User: The target is elongation factor 1-beta from the TACK group, possibly a single domain: MKDLSVIIMGKMVIRYKIFPIDININLQTIYDEIKQKLAGLAEVGQFKTEPIAFGLSALILDIRVDDNVDIDSIESTIKESKNVSELEVIASTKV

The starting nanobody is: QVQLQESGGGLVQPGGSLRLSCAASGTGANVYDMGWYRQAPGKERELVASIFDGLSPDYAESVEGRFTISRDNVKNTLYLQMNSLKPEDTAMYYCRDFDSESWGQGTQVTVSS

Folding the sequences together gives this model.
């Protein structure tokens, strides 16, 4: 008897706020770097920004990953950018 | 204090279509990060479709190509367009708000030949 069932893996969606080291940093550059480095490991959402204060904006980044992906690896990858000052988890949801 | 109300379920023949709605209300209600789930008798509740702001919609393999999730942020309403319905789609359908972890009371979809 042939089992045609597919193993269904759960996913997580995590929303990050990413702060650049100063206001002169192009957030698109940070976004493009992160998207390239996470390719094949996670789905990276659209480029979005949020004003913080005095010309400073943060990058808002949605990430969708399978449940078995190591979140610490995702966050370490983001923090590797020299242009990133800080990473904040805004929300984390198991879908 | 987000409240969710599903509607649009009913009895339909195989191959038919239905459009489900989920109205969100209450202080701070929105439909940015939402999902549709279903539960058939004797089965576990399963994800059917999800939509998050900024990400592409995601679907269970069993409904991909037949169902479409969408929303209207002005009306605070989530939708599920269900085409090419099969008896296997018979279930109670629920919407879920991921931000508040709220669930609706459900709307029944019955696909009967």
């Amino acid at each position: 008897m042939k089992d045609l069932s597919v193993i269904i893996m759960g996913k997580m969606v995590i929303r990050y706020k990413i702060f650049p080291i100063d206001i002169n940093i192009n957030l698109q550059t940070i976004y493009d770097e992160i998207k390239q480095k996470l390719a094949g490991l996670a789905e990276v959402g659209q480029f979005k920004t949020e004003p913080i204060a005095f010309g400073l904006s943060a990058l808002i980044l949605d990430i969708r990953v399978d449940d078995n992906v190591d979140i610490d690896s995702i966050e370490s990858t983001i923090k590797e950018s020299k242009n990133v000052s800080e990473l904040e988890v805004i929300a984390s949801t198991k879908v | 204090q987000v409240q969710l109300q599903e509607s649009g379920g009913g009895l339909v023949q195989p191959g038919g279509s239905l459009r489900l709605s989920c109205a969100a209300s209450g202080t701070g209600a929105n439909v940015y990060d939402m999902g549709w789930y279903r539960q058939a008798p004797g089965k576990e509740r399963e994800l059917v479709a999800s939509i998050f702001d900024g990400l592409s919609p995601d679907y269970a393999e069993s409904v991909e190509g037949r169902f479409t999730i969408s929303r209207d942020n002005v009306k605070n309403t989530l939708y599920l367009q269900m085409n090419s319905l099969k008896p296997e789609d018979t279930a109670m359908y629920y919407c879920r708000d991921f931000d508040s972890e709220s669930w609706g009371q459900g709307t029944q979809v019955t696909v009967s030949s």

Where do they meet?

Model: Numbering each chain sequentially, the binder's CDR2 lies against target V13, E43, Q46, K48, D62 and R64. Binder L47, F52 and F98 touch target V95, while binder D33, D53 and D58 form salt bridges with target R15, K48 and K11, respectively. All structures and binding outcomes here are computed, not measured.

User: Binder G54 makes a backbone hydrogen bond with target Q46, and binder R96 grazes target K94. Does G54R with R96W make a weaker or stronger partner?

Model: Much weaker, the prediction says, with no reliable pose. Arginine may be repelled near target K48, but either edit could be responsible.

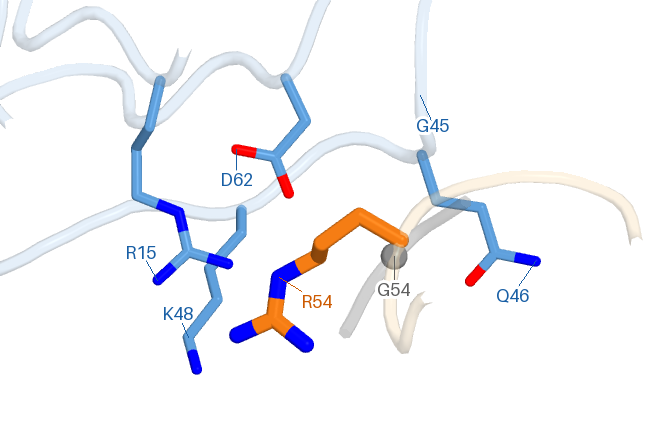
G54R near target Q46, K48 and D62, with the old side chain gray, the new one orange and target residues blue. Each close-up shows one of several predicted models, with close polar atoms joined by dashes; the description keeps to bonds found in a majority of the models.

User: With G54L alone, at that same backbone bond, would the binder lose grip?

Model: No, its predicted grip tightens. L54 keeps the bond and rests against target K48 and D62, while binder L55 gains target G45. Leucine probably fills space that glycine leaves empty. This becomes the working design.

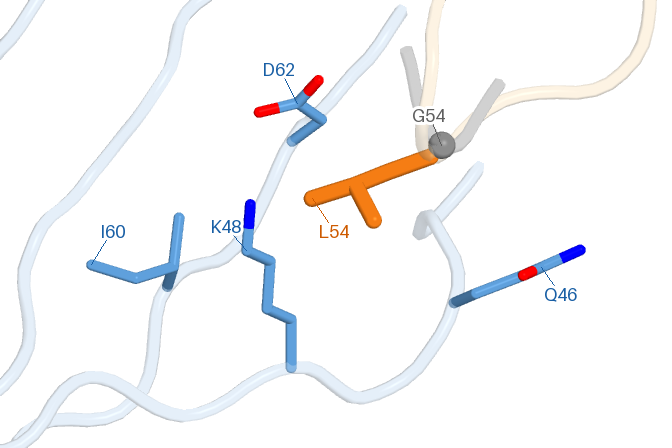
G54L beside target Q46, K48, I60 and D62.

User: I'm worried L54I might disturb that fit against target Q46, K48 and D62. Should I be?

Model: Yes, binding is predicted to worsen sharply. The contacts stay the same, so they don't explain it. Perhaps isoleucine's branch next to the backbone strains the loop.

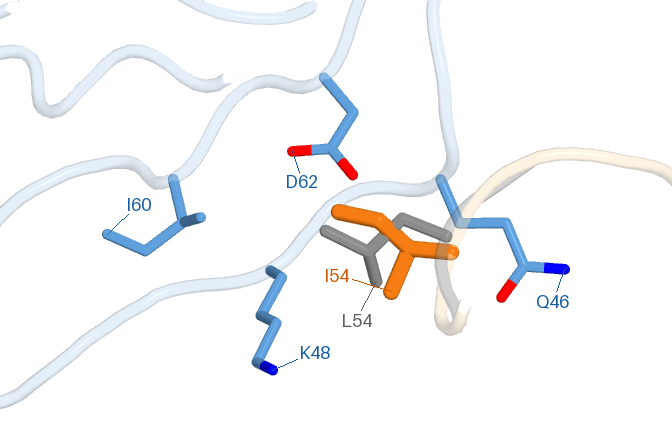
L54I beside target Q46, K48, I60 and D62.

User: Binder F98, in CDR3, lies against target T93 and V95. Is the F98G variant weaker or stronger?

Model: Far weaker, as modelled. Glycine makes no lasting contact and the binder docks differently, suggesting that the ring anchors this edge of the interface.

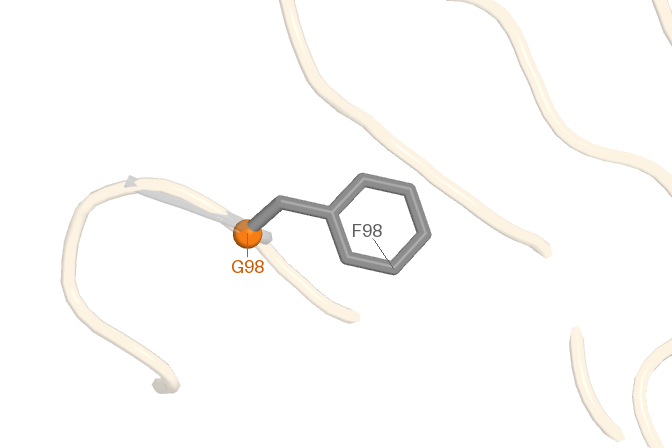
F98G, with the old binder overlaid on the new pose and no target residue close enough to draw.

User: Binder D58 pairs with target K11 and touches R64, while binder D99 has no consistent contact. Would D58S with D99G loosen the grip?

Model: No, the predicted grip stays about the same. S58 only brushes R64, binder L54 gains target I60 and L61, and binder L55 loses target G45. The K11 bridge seems dispensable, at least in this combination. Neither edit is kept.

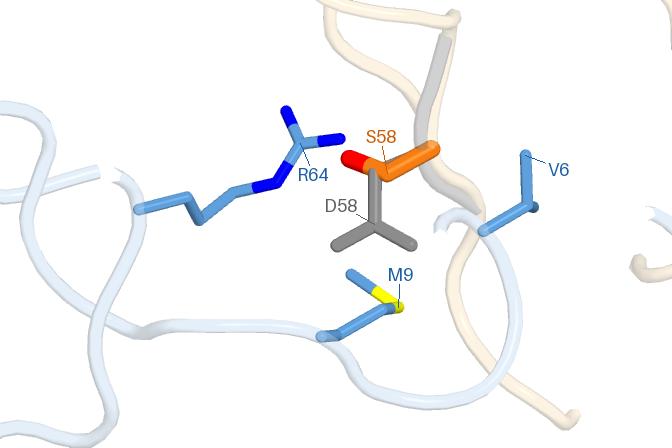
D58S near target V6, M9 and R64, with the old binder overlaid on the new pose.

User: Binder L55 nestles among target V13, E43, G45, D62 and R64. Should I worry about L55K?

Model: Yes, predicted binding falls steeply, and no dependable pose emerges. Despite the nearby acids, this spot probably needs a compact hydrophobic group, and burying a charge is costly.

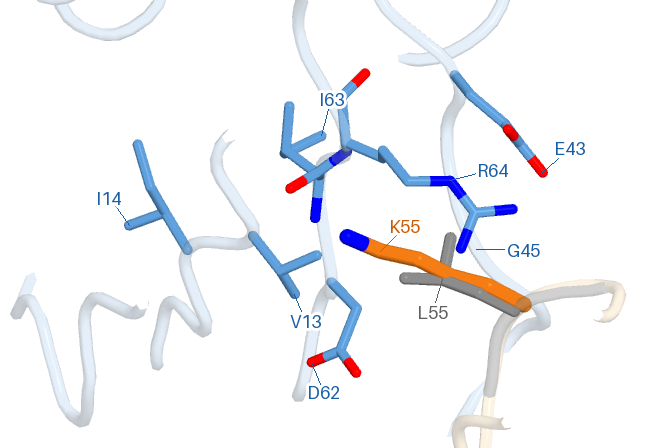
L55K overlaid on the earlier pose, among target V13, E43, D62 and R64.

User: Binder F52 covers target V13 and V95. Does F52S make a weaker or stronger partner?

Model: A much weaker one in the model, with no convincing placement. Small, polar serine presumably leaves both valines uncovered.

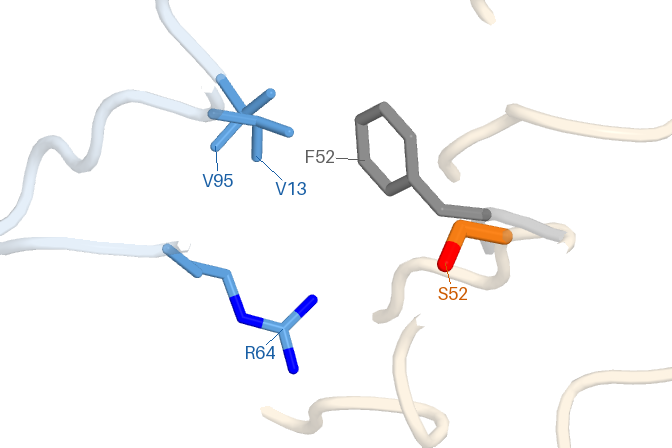
F52S near target V13, R64 and V95.

User: Back to binder L55, between target V13 and the charged E43, D62 and R64. Would L55Y lose grip?

Model: Yes, its predicted grip loosens greatly, and the pose is uncertain. Tyrosine's rigid ring may not fit the hollow that leucine occupies.

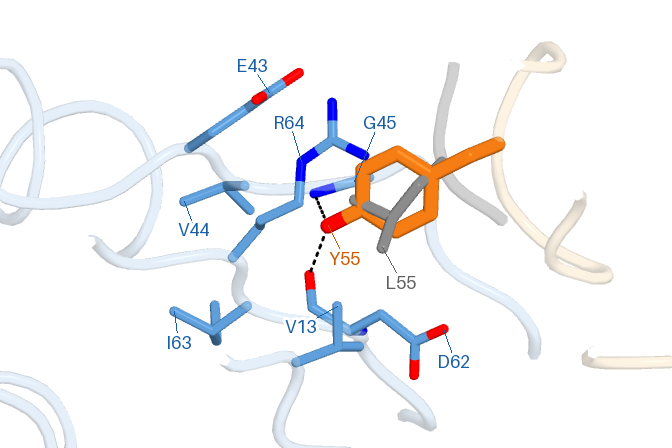
L55Y among target V13, E43, D62 and R64.

User: Might F52W wreck the contact with target V13 and V95?

Model: No, it is predicted to enhance binding. Tryptophan touches the same valines, probably covering them more fully, although binder D58 no longer leans on target R64. The working design now carries G54L and F52W.

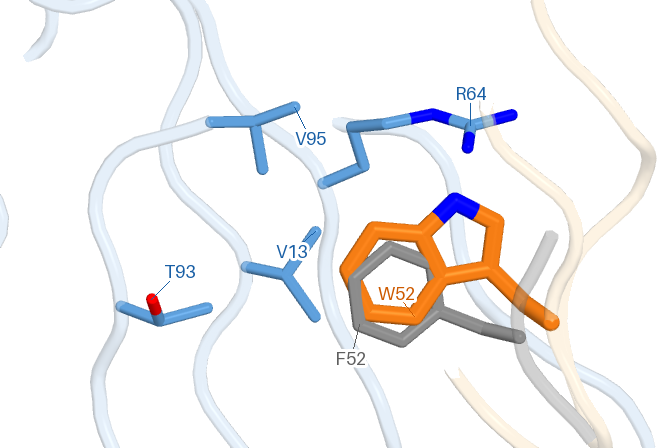
F52W near target V13, R64, T93 and V95.

User: Binder L54 bonds to the backbone of target Q46 and touches K48 and D62. Is the L54F variant weaker or stronger?

Model: Weaker, by prediction. F54 keeps the backbone bond and lies against Q46 and K48, but leaves D62, and binder D53 loses its bridge to K48. The ring may crowd that pairing.

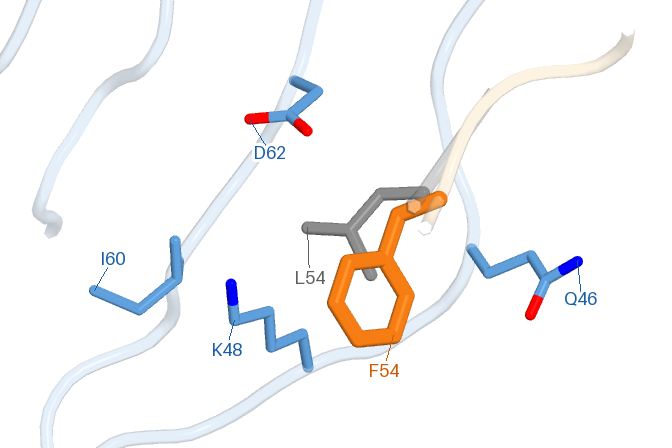
L54F beside target Q46, K48, I60 and D62.

User: If L55P replaced the leucine lying against target V13, E43, G45, D62 and R64, would the grip loosen?

Model: Yes, drastically in the model. Proline only skims E43 and the binder shifts. Binder Y32 meets target K48 and binder W52 trades target V95 for D62, but binder L54 loses both its backbone bond and K48. Proline probably distorts the loop while leaving the hollow unfilled.

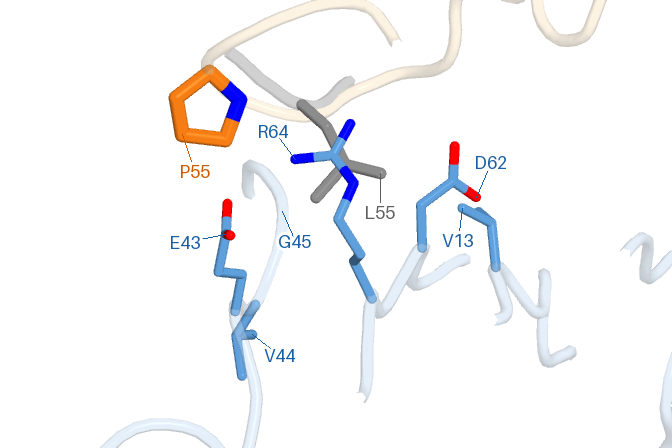
L55P near target V13, E43, D62 and R64.

User: L55E with F98Y alters that leucine and the ring on target T93 and V95. Should I be worried?

Model: Yes, binding is expected to be far worse, with no trustworthy pose. Glutamate near target E43 and D62 is a plausible culprit, but F98Y's own effect is unknown.

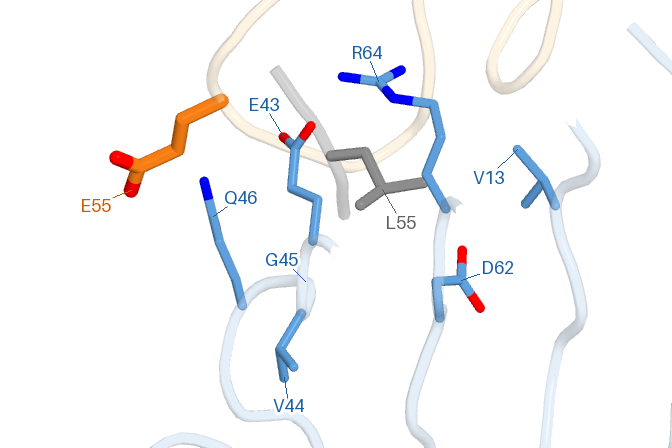
L55E overlaid on the earlier pose, among target V13, E43, D62 and R64.

User: Binder D33, in CDR1, pairs with target R15, and L55 still fills its hollow. Is D33T with L55Y weaker or stronger?

Model: Much weaker, the model suggests, again without a settled pose. L55Y does that alone, so this says little about D33T.

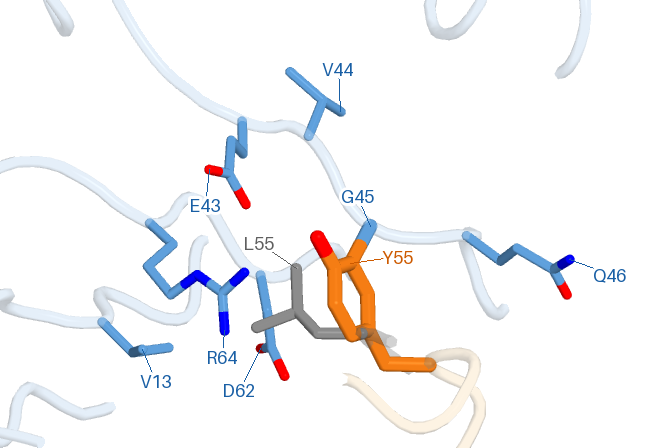
L55Y near target V13, E43, Q46, D62 and R64.

User: Would L54D with L55F lose grip? Those leucines span the target from K48 across D62 to E43.

Model: Yes, the predicted loss is large. Binder D54 bridges to target K48, but lacks the backbone bond and sits near the like-charged D62. Binder F55 spreads onto target V44 and I63 and leaves V13. Binder D33 and D53 lose their salt bridges. Repulsion and crowding may both contribute.

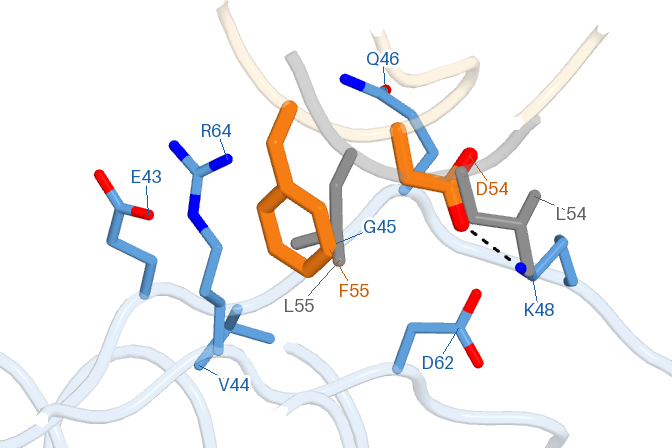
L54D and L55F near target E43, Q46, K48, D62 and R64.

User: Binder V31 has no regular contact, and binder D53 pairs with target K48. Could V31T with D53E wreck binding?

Model: No, the pair is predicted to improve it. E53 bridges to both target R15 and K48, and binder L54 rests more on target Q46, though binder D33 now lies near the like-charged target D62. T31 stays unengaged. Glutamate's longer reach is the likely reason, but neither edit is tested alone. Both join the working design.

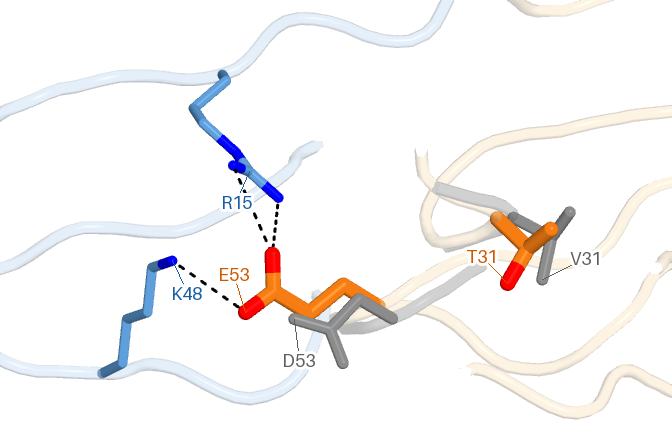
D53E and V31T, with target R15 and K48.

User: Binder S50 grazes target R64, and binder L54 now touches target Q46, K48, I60 and D62. Is S50F with L54F weaker or stronger?

Model: Far weaker, as computed. F50 finds no stable contact, and F54 loses the backbone bond, I60 and D62. Binder W52 slides from target V95 to T93, binder E53 loses target R15, and binder D58 swaps target K11 for R64. L54F already hurts alone, and S50F's share is unclear.

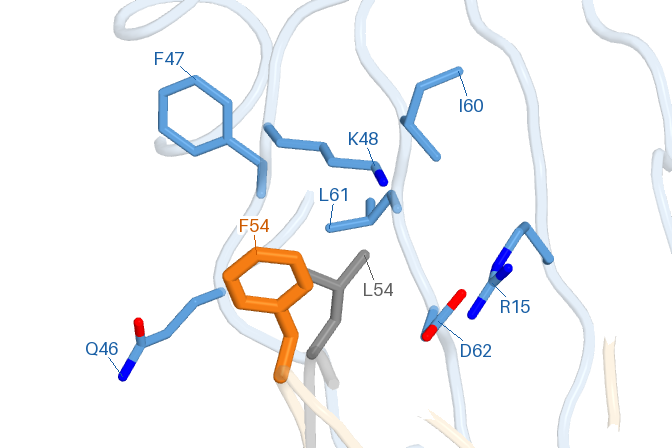
L54F near target R15, Q46, K48, I60 and D62.

User: Binder W52 covers target V13 and V95. Would the W52Q variant lose grip?

Model: Yes, its modelled grip loosens a great deal. Glutamine retains only V13, and the bridge from binder D33 to target R15 disappears. As with serine, a polar side chain seems a poor cover for these valines.

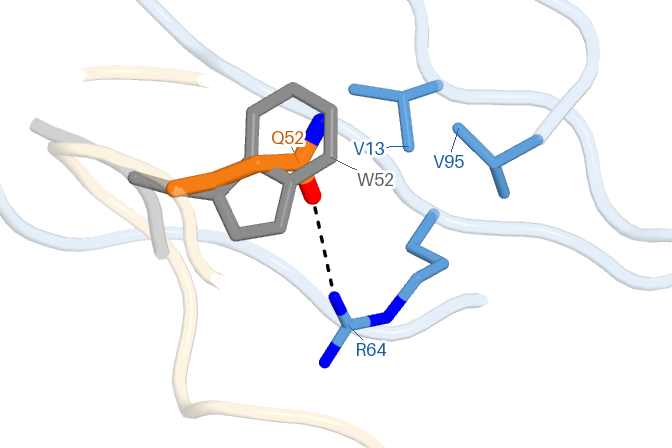
W52Q near target V13, R64 and V95.

User: Which design comes out best overall?

Model: The one carrying V31T, F52W, D53E and G54L. It is predicted to bind far better than the starting nanobody, with a confidently modelled interface: QVQLQESGGGLVQPGGSLRLSCAASGTGANTYDMGWYRQAPGKERELVASIWELLSPDYAESVEGRFTISRDNVKNTLYLQMNSLKPEDTAMYYCRDFDSESWGQGTQVTVSS

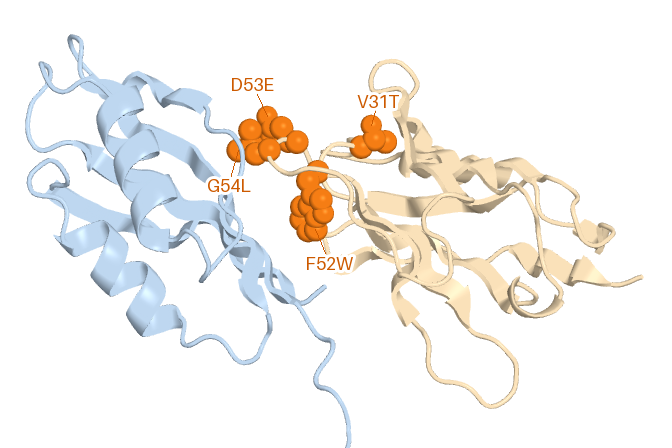
The final complex, with the target pale blue, the binder pale orange and side chains that differ from the start as orange spheres.

User: What does this target want from a binder?

Model: The predictions favor a hydrophobic core centred on CDR2. Binder position 52 suits a large aromatic, preferably tryptophan, over target V13 and V95, with binder F98 against target T93 and V95. Leucine is preferred at binder 54, where it adds packing to the backbone bond with target Q46, and at binder 55, where every replacement tried comes with a large predicted loss.

Around that core, the favored design sets acids against the target's basic residues: binder E53 reaches R15 and K48, and binder D33 pairs with R15. Binder D58's bridge to target K11 appears less important.

The predictions argue against small or polar residues at binder 52, isoleucine or phenylalanine at 54, charges, rings or proline at 55, and glycine at 98.